The starting design was a 92-residue minibinder set against a largely helical face of an archaeal type II toxin-antitoxin mRNA interferase toxin of the RelE/StbE family. All structures and binding outcomes described here were predicted computationally, and none was measured experimentally.

Target sequence (possibly one domain of the toxin): MTWTVKRTDTFLESLRSIRKNKEALTELDKKLKRLREDPLHLGGWLSGELHGKKSTRISSKYRLIFTPDETEKVVYLNWIDHRKTAYD

Starting binder sequence: MKEDPFEFLAKLPNIEETARKTREAMGILAGQSKDPDIRRRSKESLEKFEKSVFAGDEEKQILLGIRVQMFLNEFKISEDDFIRVLSRLLNQ

A model of the two together, with the target as the first chain:
């Protein structure tokens, strides 16, 4: 059983940031399959204000923030943002 | 306020038609290259594009956008030219 992938408008807007980043585009393409198949075992859970969300790396510069909803079997792609440098 | 391919593709209502016309637009533009290596490599890339399996309408839009952007970057096709040719094909 696969998960339905959905996205926010913020995610769609954030794709602009990686439009020219081959590493990020390649990794996101690859991770969409994993998000459809098993988002609960991809990346790690976030805390604080981002509680309930997960992140996974898509390049040296960028990470994907996403929210799995196990009840509905939907994974929401929330946005892409800059990874913190050093000690990531 | 220049529209990028992700934004343009996300507005289109018929993902199956959009995917077909997108492949056609990319083929036309890459096929105009004077460099035979670009013509050959782009054709090979488009064959892989055709074999892709898309699931879910929003996933299809995201995948299409990603693969379009990767193609345009690889073969140095302008985003404006892509949008222009695709728009023309969609209005046939």
């Amino acid at each position: 059983m696969t998960w339905t992938v959905k996205r926010t408008d913020t995610f769609l807007e954030s794709l602009r940031s990686i439009r020219k980043n081959k590493e990020a585009l390649t990794e996101l393409d690859k991770k969409l399959k994993r998000l459809r198949e098993d988002p609960l075992h991809l990346g790690g859970w976030l805390s604080g204000e981002l509680h309930g969300k997960k992140s996974t790396r898509i390049s040296s510069k960028y990470r994907l923030i996403f929210t799995p909803d196990e009840t509905e079997k939907v994974v929401y792609l929330n946005w892409i943002d800059h990874r913190k440098t050093a000690y990531d | 306020m220049k529209e990028d391919p992700f934004e343009f593709l996300a507005k289109l209502p018929n993902i199956e038609e959009t995917a077909r016309k997108t492949r056609e637009a990319m083929g036309i533009l890459a096929g105009q290259s004077k460099d035979p290596d670009i013509r050959r490599r782009s054709k090979e890339s488009l064959e892989k594009f055709e074999k892709s399996v898309f699931a879910g309408d929003e996933e299809k839009q995201i995948l299409l956008g990603i693969r379009v952007q990767m193609f345009l970057n690889e073969f140095k096709i302008s985003e404006d030219d892509f949008i222009r040719v695709l728009s023309r094909l969609l209005n046939q």

The binder's fourth helix formed the centre of the interface, laying Ile62, Leu63, Ile66 and Met70 along a hydrophobic patch that included target Phe11, Leu25, Leu28 and Leu32. From its first helix, Phe6 and Ala10 reached target Leu15 and Leu12. Salt bridges ringed this core, joining binder Asp4 and Glu7 to target Arg16, binder Glu59 to target Arg36, binder Arg67 to target Asp29, and binder Glu79 to target Arg19 and Lys20.

Each variant was made by editing the best binder so far, the baseline, and was compared with it. Edits were carried forward only when predicted binding improved.

## Variant 1: p.Val53Glu

With p.Val53Glu, predicted binding was stronger, and this variant became the baseline. The valine, in a binder loop, had made no stable contact with the target, whereas the glutamate formed a backbone hydrogen bond with target Arg36. That bond may have helped, or a polar residue may simply have suited the loop better than a hydrophobic one.

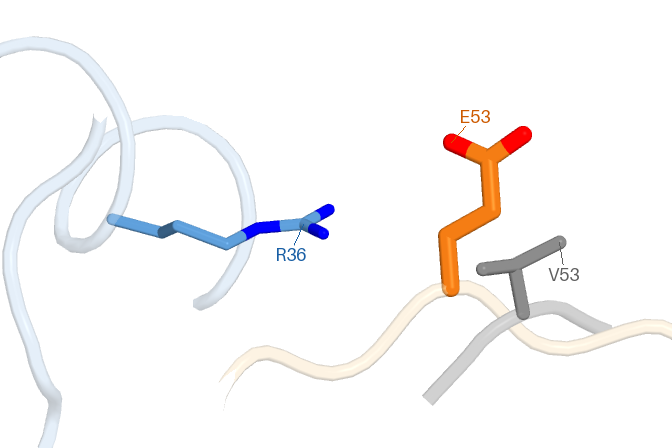
The p.Val53Glu site near target Arg36, with the old side chain in gray, the new one in orange and the target residue in blue. Only one of the repeated predictions is pictured each time, with dashes for its possible hydrogen bonds; the text counts only contacts that most of the models share.

## Variant 2: p.Leu63Arg

The p.Leu63Arg variant was predicted to bind more weakly. Leucine on the fourth helix had rested against target Asp29 and Leu32. Arginine kept the Leu32 contact and paired with Asp29, but brought its positive charge close to target Arg36. Repulsion and the loss of a nonpolar side chain probably outweighed the new salt bridge.

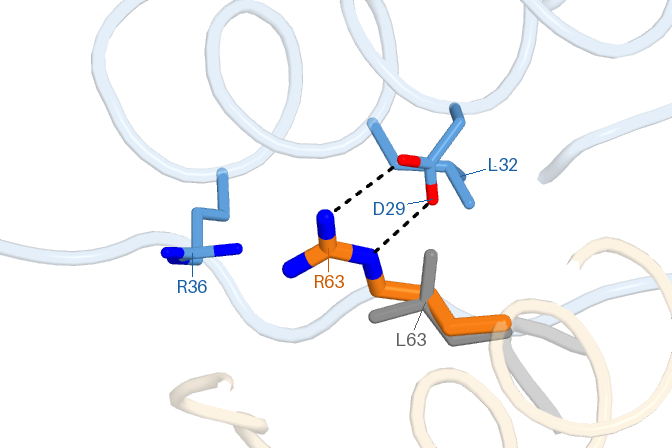
The p.Leu63Arg edit beside target Asp29, Leu32 and Arg36.

## Variant 3: p.Glu58Pro + p.Met70Leu

Together, p.Glu58Pro + p.Met70Leu left predicted binding about the same. Proline gave up the glutamate's contact with target Lys6 and its hydrogen bond to the backbone of target Arg7, only grazing Val5. Further along the fourth helix, leucine stayed against target Leu25 while exchanging Thr26 for Lys22. Neither edit was kept.

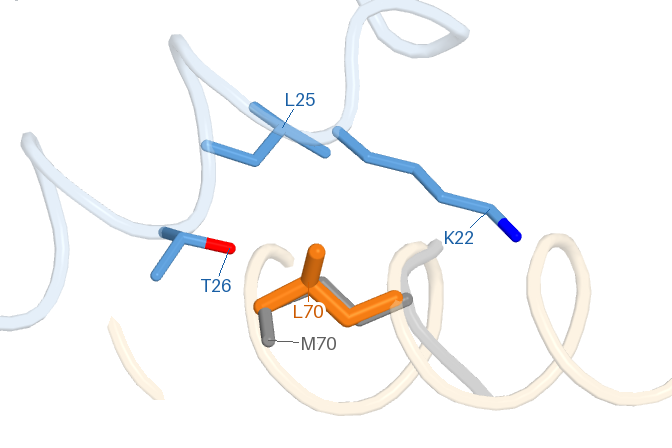
The p.Met70Leu edit with target Lys22, Leu25 and Thr26.

## Variant 4: p.Asp4Gln

Predicted binding was essentially unchanged by p.Asp4Gln. In the binder's N-terminal loop, aspartate had formed a salt bridge with target Arg16 and touched Arg19. Glutamine lay against both arginines and hydrogen-bonded to Arg19, suggesting that a neutral polar residue could stand in for the charge.

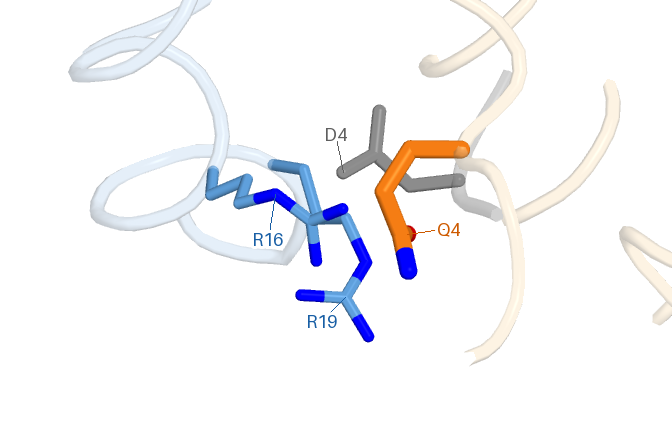
Target Arg16 and Arg19 around p.Asp4Gln.

## Variant 5: p.Glu59Trp

The edit p.Glu59Trp made predicted binding weaker. This fourth-helix glutamate had touched target Val5 and formed a salt bridge with Arg36. Tryptophan spread over target Val5, Leu32 and Arg36, but the added packing apparently could not repay the lost charge pair. Binder Ala10 also lost contact with target Leu12.

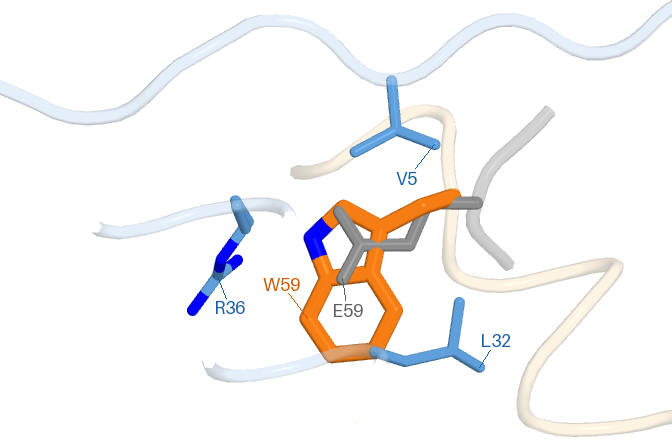
The p.Glu59Trp edit among target Val5, Leu32 and Arg36.

## Variant 6: p.Ile66Lys

The binder carrying p.Ile66Lys was predicted to bind far more weakly. Isoleucine had sat in the middle of the interface against target Leu25, Leu28 and Asp29. The variant could not be placed reliably on the target, so its contacts were unknown. The likely cause was the cost of burying a charge among leucines.

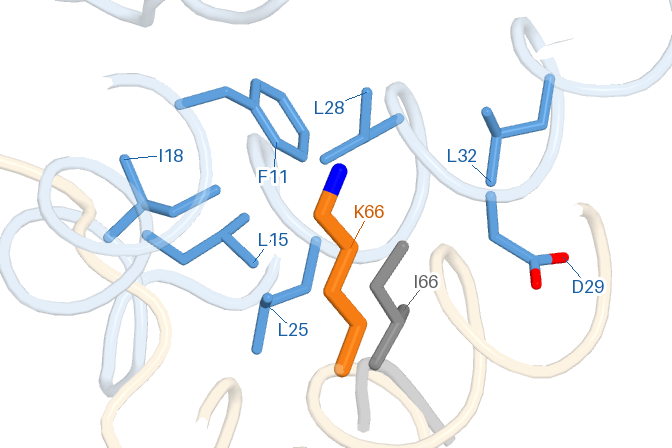
The p.Ile66Lys variant laid onto the earlier design's pose, with target residues including Leu25, Leu28, Asp29 and Leu32.

## Variant 7: p.Arg67Phe

Little changed in predicted binding with p.Arg67Phe. The salt bridge from the fourth helix to target Asp29 disappeared, and phenylalanine found no lasting partner. That bridge seemed dispensable, although new contacts elsewhere, including binder Phe6 with target Leu25, may have compensated.

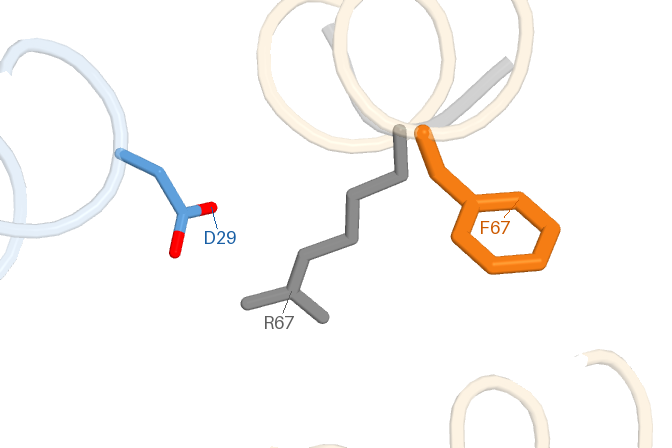
The p.Arg67Phe edit near target Asp29.

## Variant 8: p.Phe54Ser + p.Glu59Tyr

Predicted binding was weaker for p.Phe54Ser + p.Glu59Tyr. Serine lost the loop phenylalanine's glancing contact with target Arg36. Tyrosine, like tryptophan before it, lay against target Val5, Leu32 and Arg36 without a salt bridge. The resemblance pointed to binder position 59, but the two edits were not tested separately.

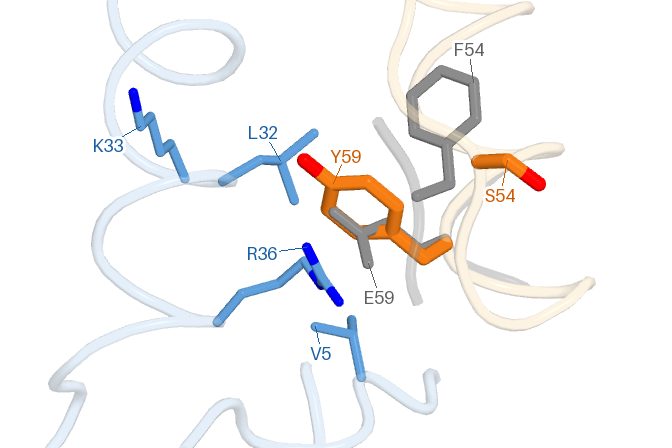
The p.Phe54Ser + p.Glu59Tyr edits with target Val5, Leu32, Lys33 and Arg36.

## Variant 9: p.Glu53Lys

The charge reversal p.Glu53Lys had no appreciable effect on predicted binding. Lysine lost the backbone hydrogen bond to target Arg36 and made no persistent contact of its own. The earlier gain at this loop position therefore seemed to depend on neither that bond nor a negative charge.

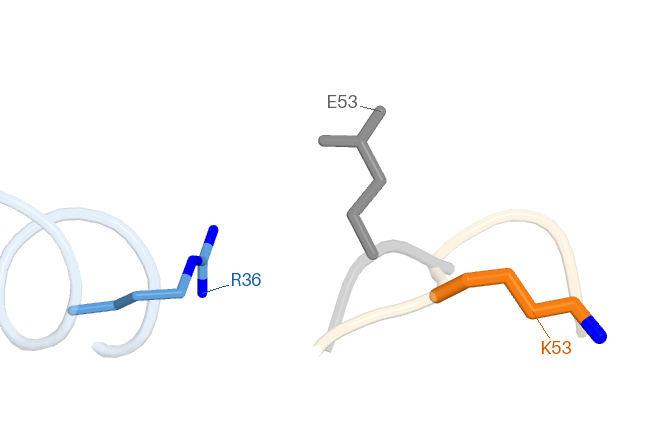
Target Arg36 and the p.Glu53Lys edit.

## Variant 10: p.Glu24Ala

The p.Glu24Ala variant was predicted to bind about as tightly as the baseline. Neither glutamate nor alanine engaged the target from this site on the binder's second helix, and both residues generally suit helices.

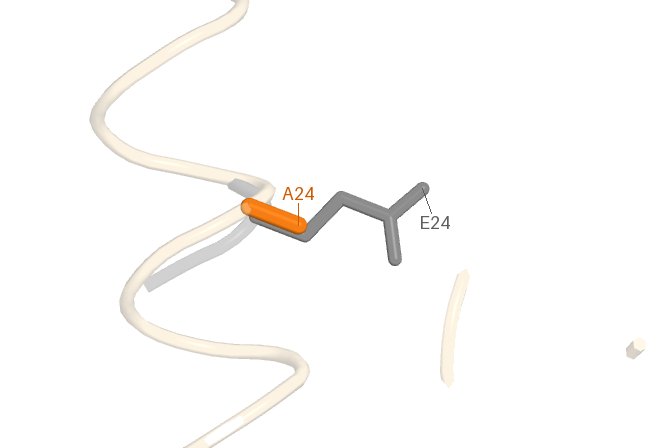
The p.Glu24Ala site, with no target residue close enough to be drawn.

## Variant 11: p.Met70Arg

With p.Met70Arg, predicted binding held level. Arginine preserved methionine's contacts with target Leu25 and Thr26, presumably through its aliphatic stem, and added a salt bridge to target Asp29. The extra charge pair brought no net benefit, perhaps because exposed salt bridges compete with water.

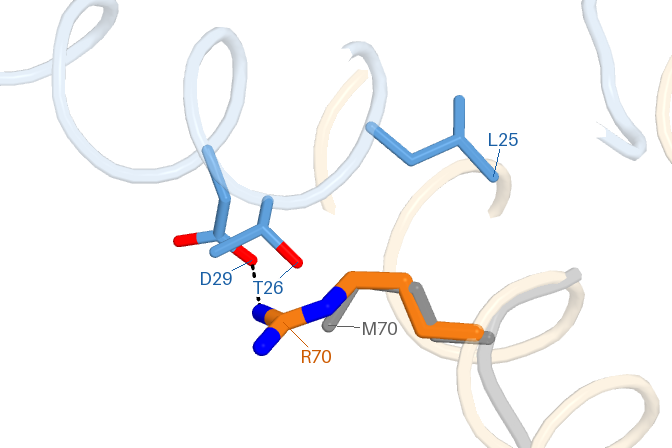
The p.Met70Arg edit beside target Leu25, Thr26 and Asp29.

## Variant 12: p.Met70His

The edit p.Met70His gave predicted binding similar to the baseline's. Histidine remained against target Leu25 and hydrogen-bonded to Thr26, which methionine had merely rested on. Every residue tried at this binder position reached target Leu25, which may explain the tolerance.

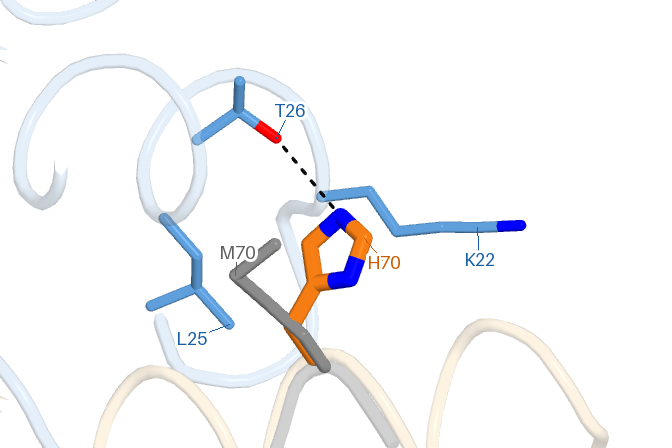
Target Lys22, Leu25 and Thr26 around p.Met70His.

## Variant 13: p.Glu58Pro

On its own, p.Glu58Pro made predicted binding neither stronger nor weaker. The contacts with target Lys6 and the Arg7 backbone were again lost, so they appeared to contribute little. Proline is often tolerated near the start of a helix, which probably applied here.

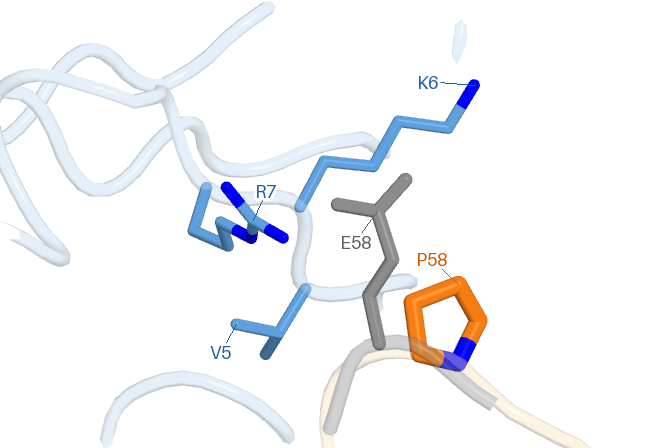
The p.Glu58Pro edit with target Val5, Lys6 and Arg7.

## Variant 14: p.Glu53Asp

Shortening the side chain through p.Glu53Asp left predicted binding much as it was. Aspartate did not retain the backbone hydrogen bond to target Arg36. Since glutamate, lysine and aspartate all fared alike, their advantage plausibly came from replacing valine with a polar loop residue. The contacts alone did not explain it.

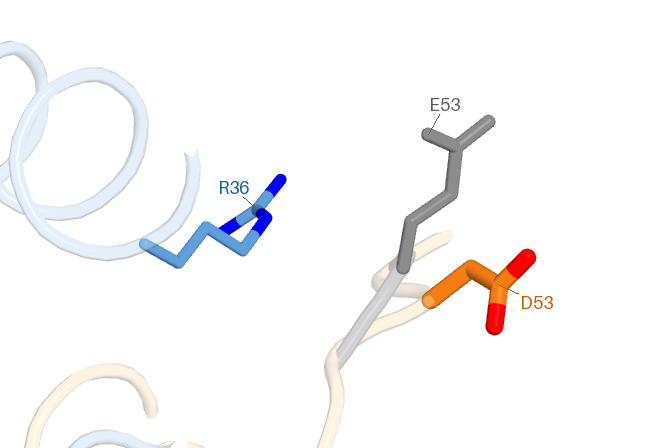
The p.Glu53Asp edit near target Arg36.

## Variant 15: p.Asp4Thr

The p.Asp4Thr variant was predicted to bind more tightly and became the baseline, with p.Val53Glu retained. Threonine gave up the salt bridge to target Arg16 but nestled against both Arg16 and Arg19, while binder Lys2 gained a backbone hydrogen bond to target Arg16. Glutamine had also removed the charge and touched both arginines, without benefit. The short, branched threonine may therefore have acted by positioning the N-terminal loop more favorably.

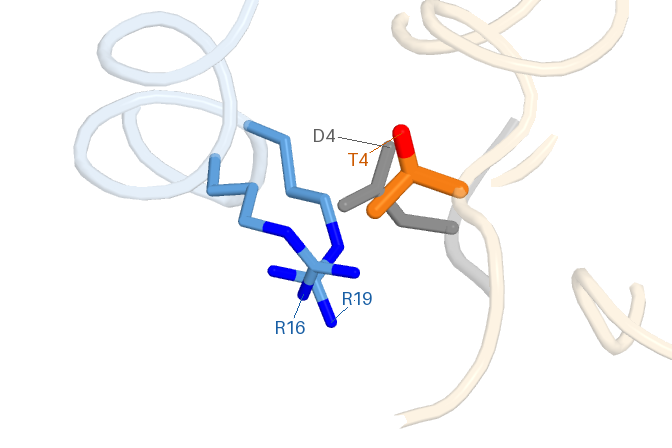
The p.Asp4Thr edit beside target Arg16 and Arg19.

## Variant 16: p.Phe54Lys + p.Arg67Gln

Predicted binding was stronger with p.Phe54Lys + p.Arg67Gln, and both edits entered the baseline. Lysine only brushed target Thr2 and Arg36, where phenylalanine had held no stable contact, and glutamine lost the salt bridge to target Asp29. Elsewhere, binder Ser52 gained a hydrogen bond to target Arg36, and binder Phe6 and Asn73 settled against target Leu25 and Lys20, respectively. The benefit may thus have been indirect, and it could not be assigned to either edit alone.

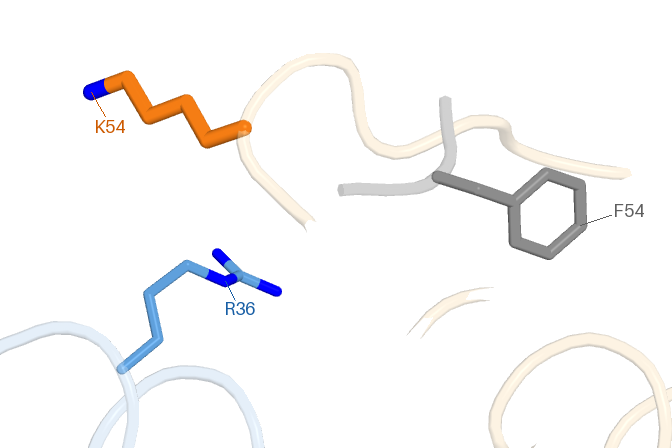
The p.Phe54Lys edit near target Arg36, with the old binder laid onto the new pose.

## Variant 17: p.Glu59Asp + p.Glu79Asn

The pair p.Glu59Asp + p.Glu79Asn made predicted binding far weaker. Aspartate still touched target Val5 and paired with Arg36. Asparagine, on the fifth helix, lost the salt bridges to target Arg19 and Lys20 and scarcely reached Arg19. The bond from binder Lys2 to target Arg16 also vanished. The lost charge at binder position 79 was a plausible cause, although a cost from shortening residue 59 could not be excluded.

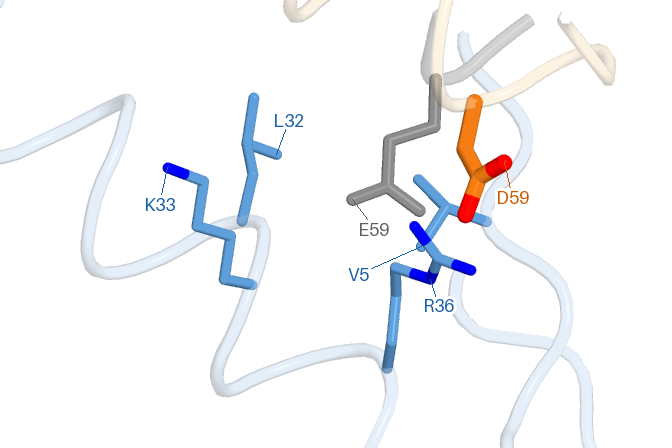
The p.Glu59Asp edit among target Val5, Leu32, Lys33 and Arg36.

## Variant 18: p.Glu59Leu

After p.Glu59Leu, the design was predicted to bind more weakly. Leucine contacted target Val5, Leu32 and Arg36, but that arginine lost both its salt bridge and its hydrogen bond with binder Ser52. As with tryptophan, nonpolar packing seemed a poor substitute for the carboxylate.

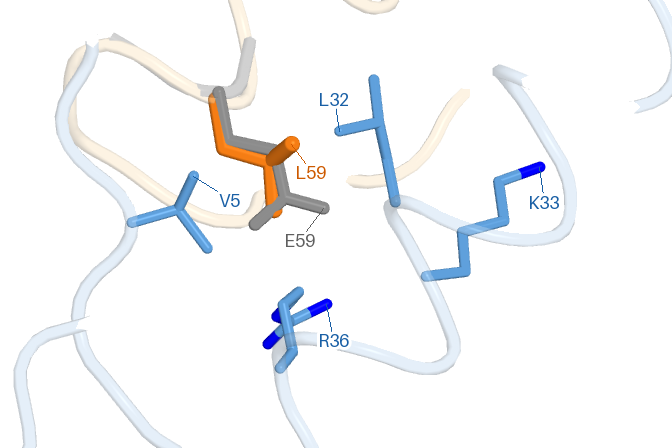
Target Val5, Leu32, Lys33 and Arg36 around p.Glu59Leu.

## Variant 19: p.Glu59His + p.Ile62Val

For p.Glu59His + p.Ile62Val, predicted binding was far weaker. Histidine hydrogen-bonded to the backbone of target Leu32 but forfeited the salt bridge to Arg36. Valine kept isoleucine's contacts with target Arg7, Phe11 and Leu32, though with a smaller side chain. Looser core packing may have compounded the lost charge pair, but neither edit was tested alone.

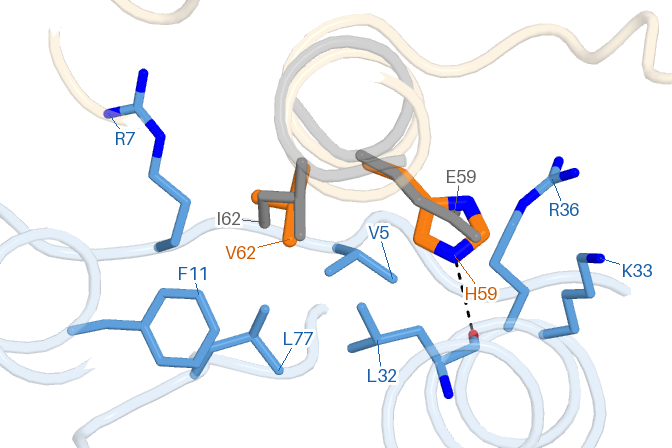
The p.Glu59His + p.Ile62Val edits with target residues including Arg7, Phe11, Leu32 and Arg36.

## The final design

The best design was variant 16, carrying p.Asp4Thr + p.Val53Glu + p.Phe54Lys + p.Arg67Gln. It was predicted to bind far more tightly than the starting design, with a confidently modelled interface.

Final binder sequence: MKETPFEFLAKLPNIEETARKTREAMGILAGQSKDPDIRRRSKESLEKFEKSEKAGDEEKQILLGIQVQMFLNEFKISEDDFIRVLSRLLNQ

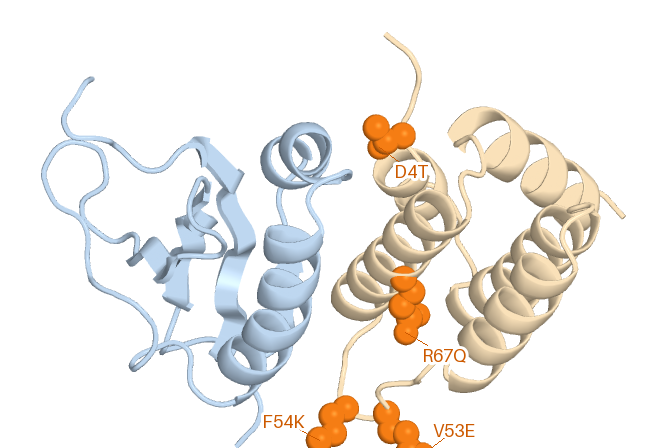
The whole final complex, with the target in pale blue, the binder in pale orange and side chains that differ from the start as orange spheres.

The predictions favored a hydrophobic ridge of binder Ile62, Leu63 and Ile66 against target Phe11, Leu25, Leu28 and Leu32, flanked by acidic side chains facing the target's basic residues. Glutamate at binder position 59, paired with target Arg36, was the best supported of these. Binder Glu79, opposite target Arg19 and Lys20, also appeared worth keeping, though its evidence came from a double edit. Binder Phe6, Glu7, Ala10, Gln69 and Asn73 made further contacts but were never varied.

At the binder's periphery, the predictions favored threonine at position 4, a polar residue of either charge at 53, and Lys54 together with Gln67. Positions 24, 58 and 70 tolerated the substitutions tried, and salt bridges to target Asp29 offered no evident advantage. The changes to avoid were a positive charge in the hydrophobic ridge, at 63 and above all at 66, and the exchange of Glu59 for a nonpolar or aromatic side chain, even one that touched more of the target.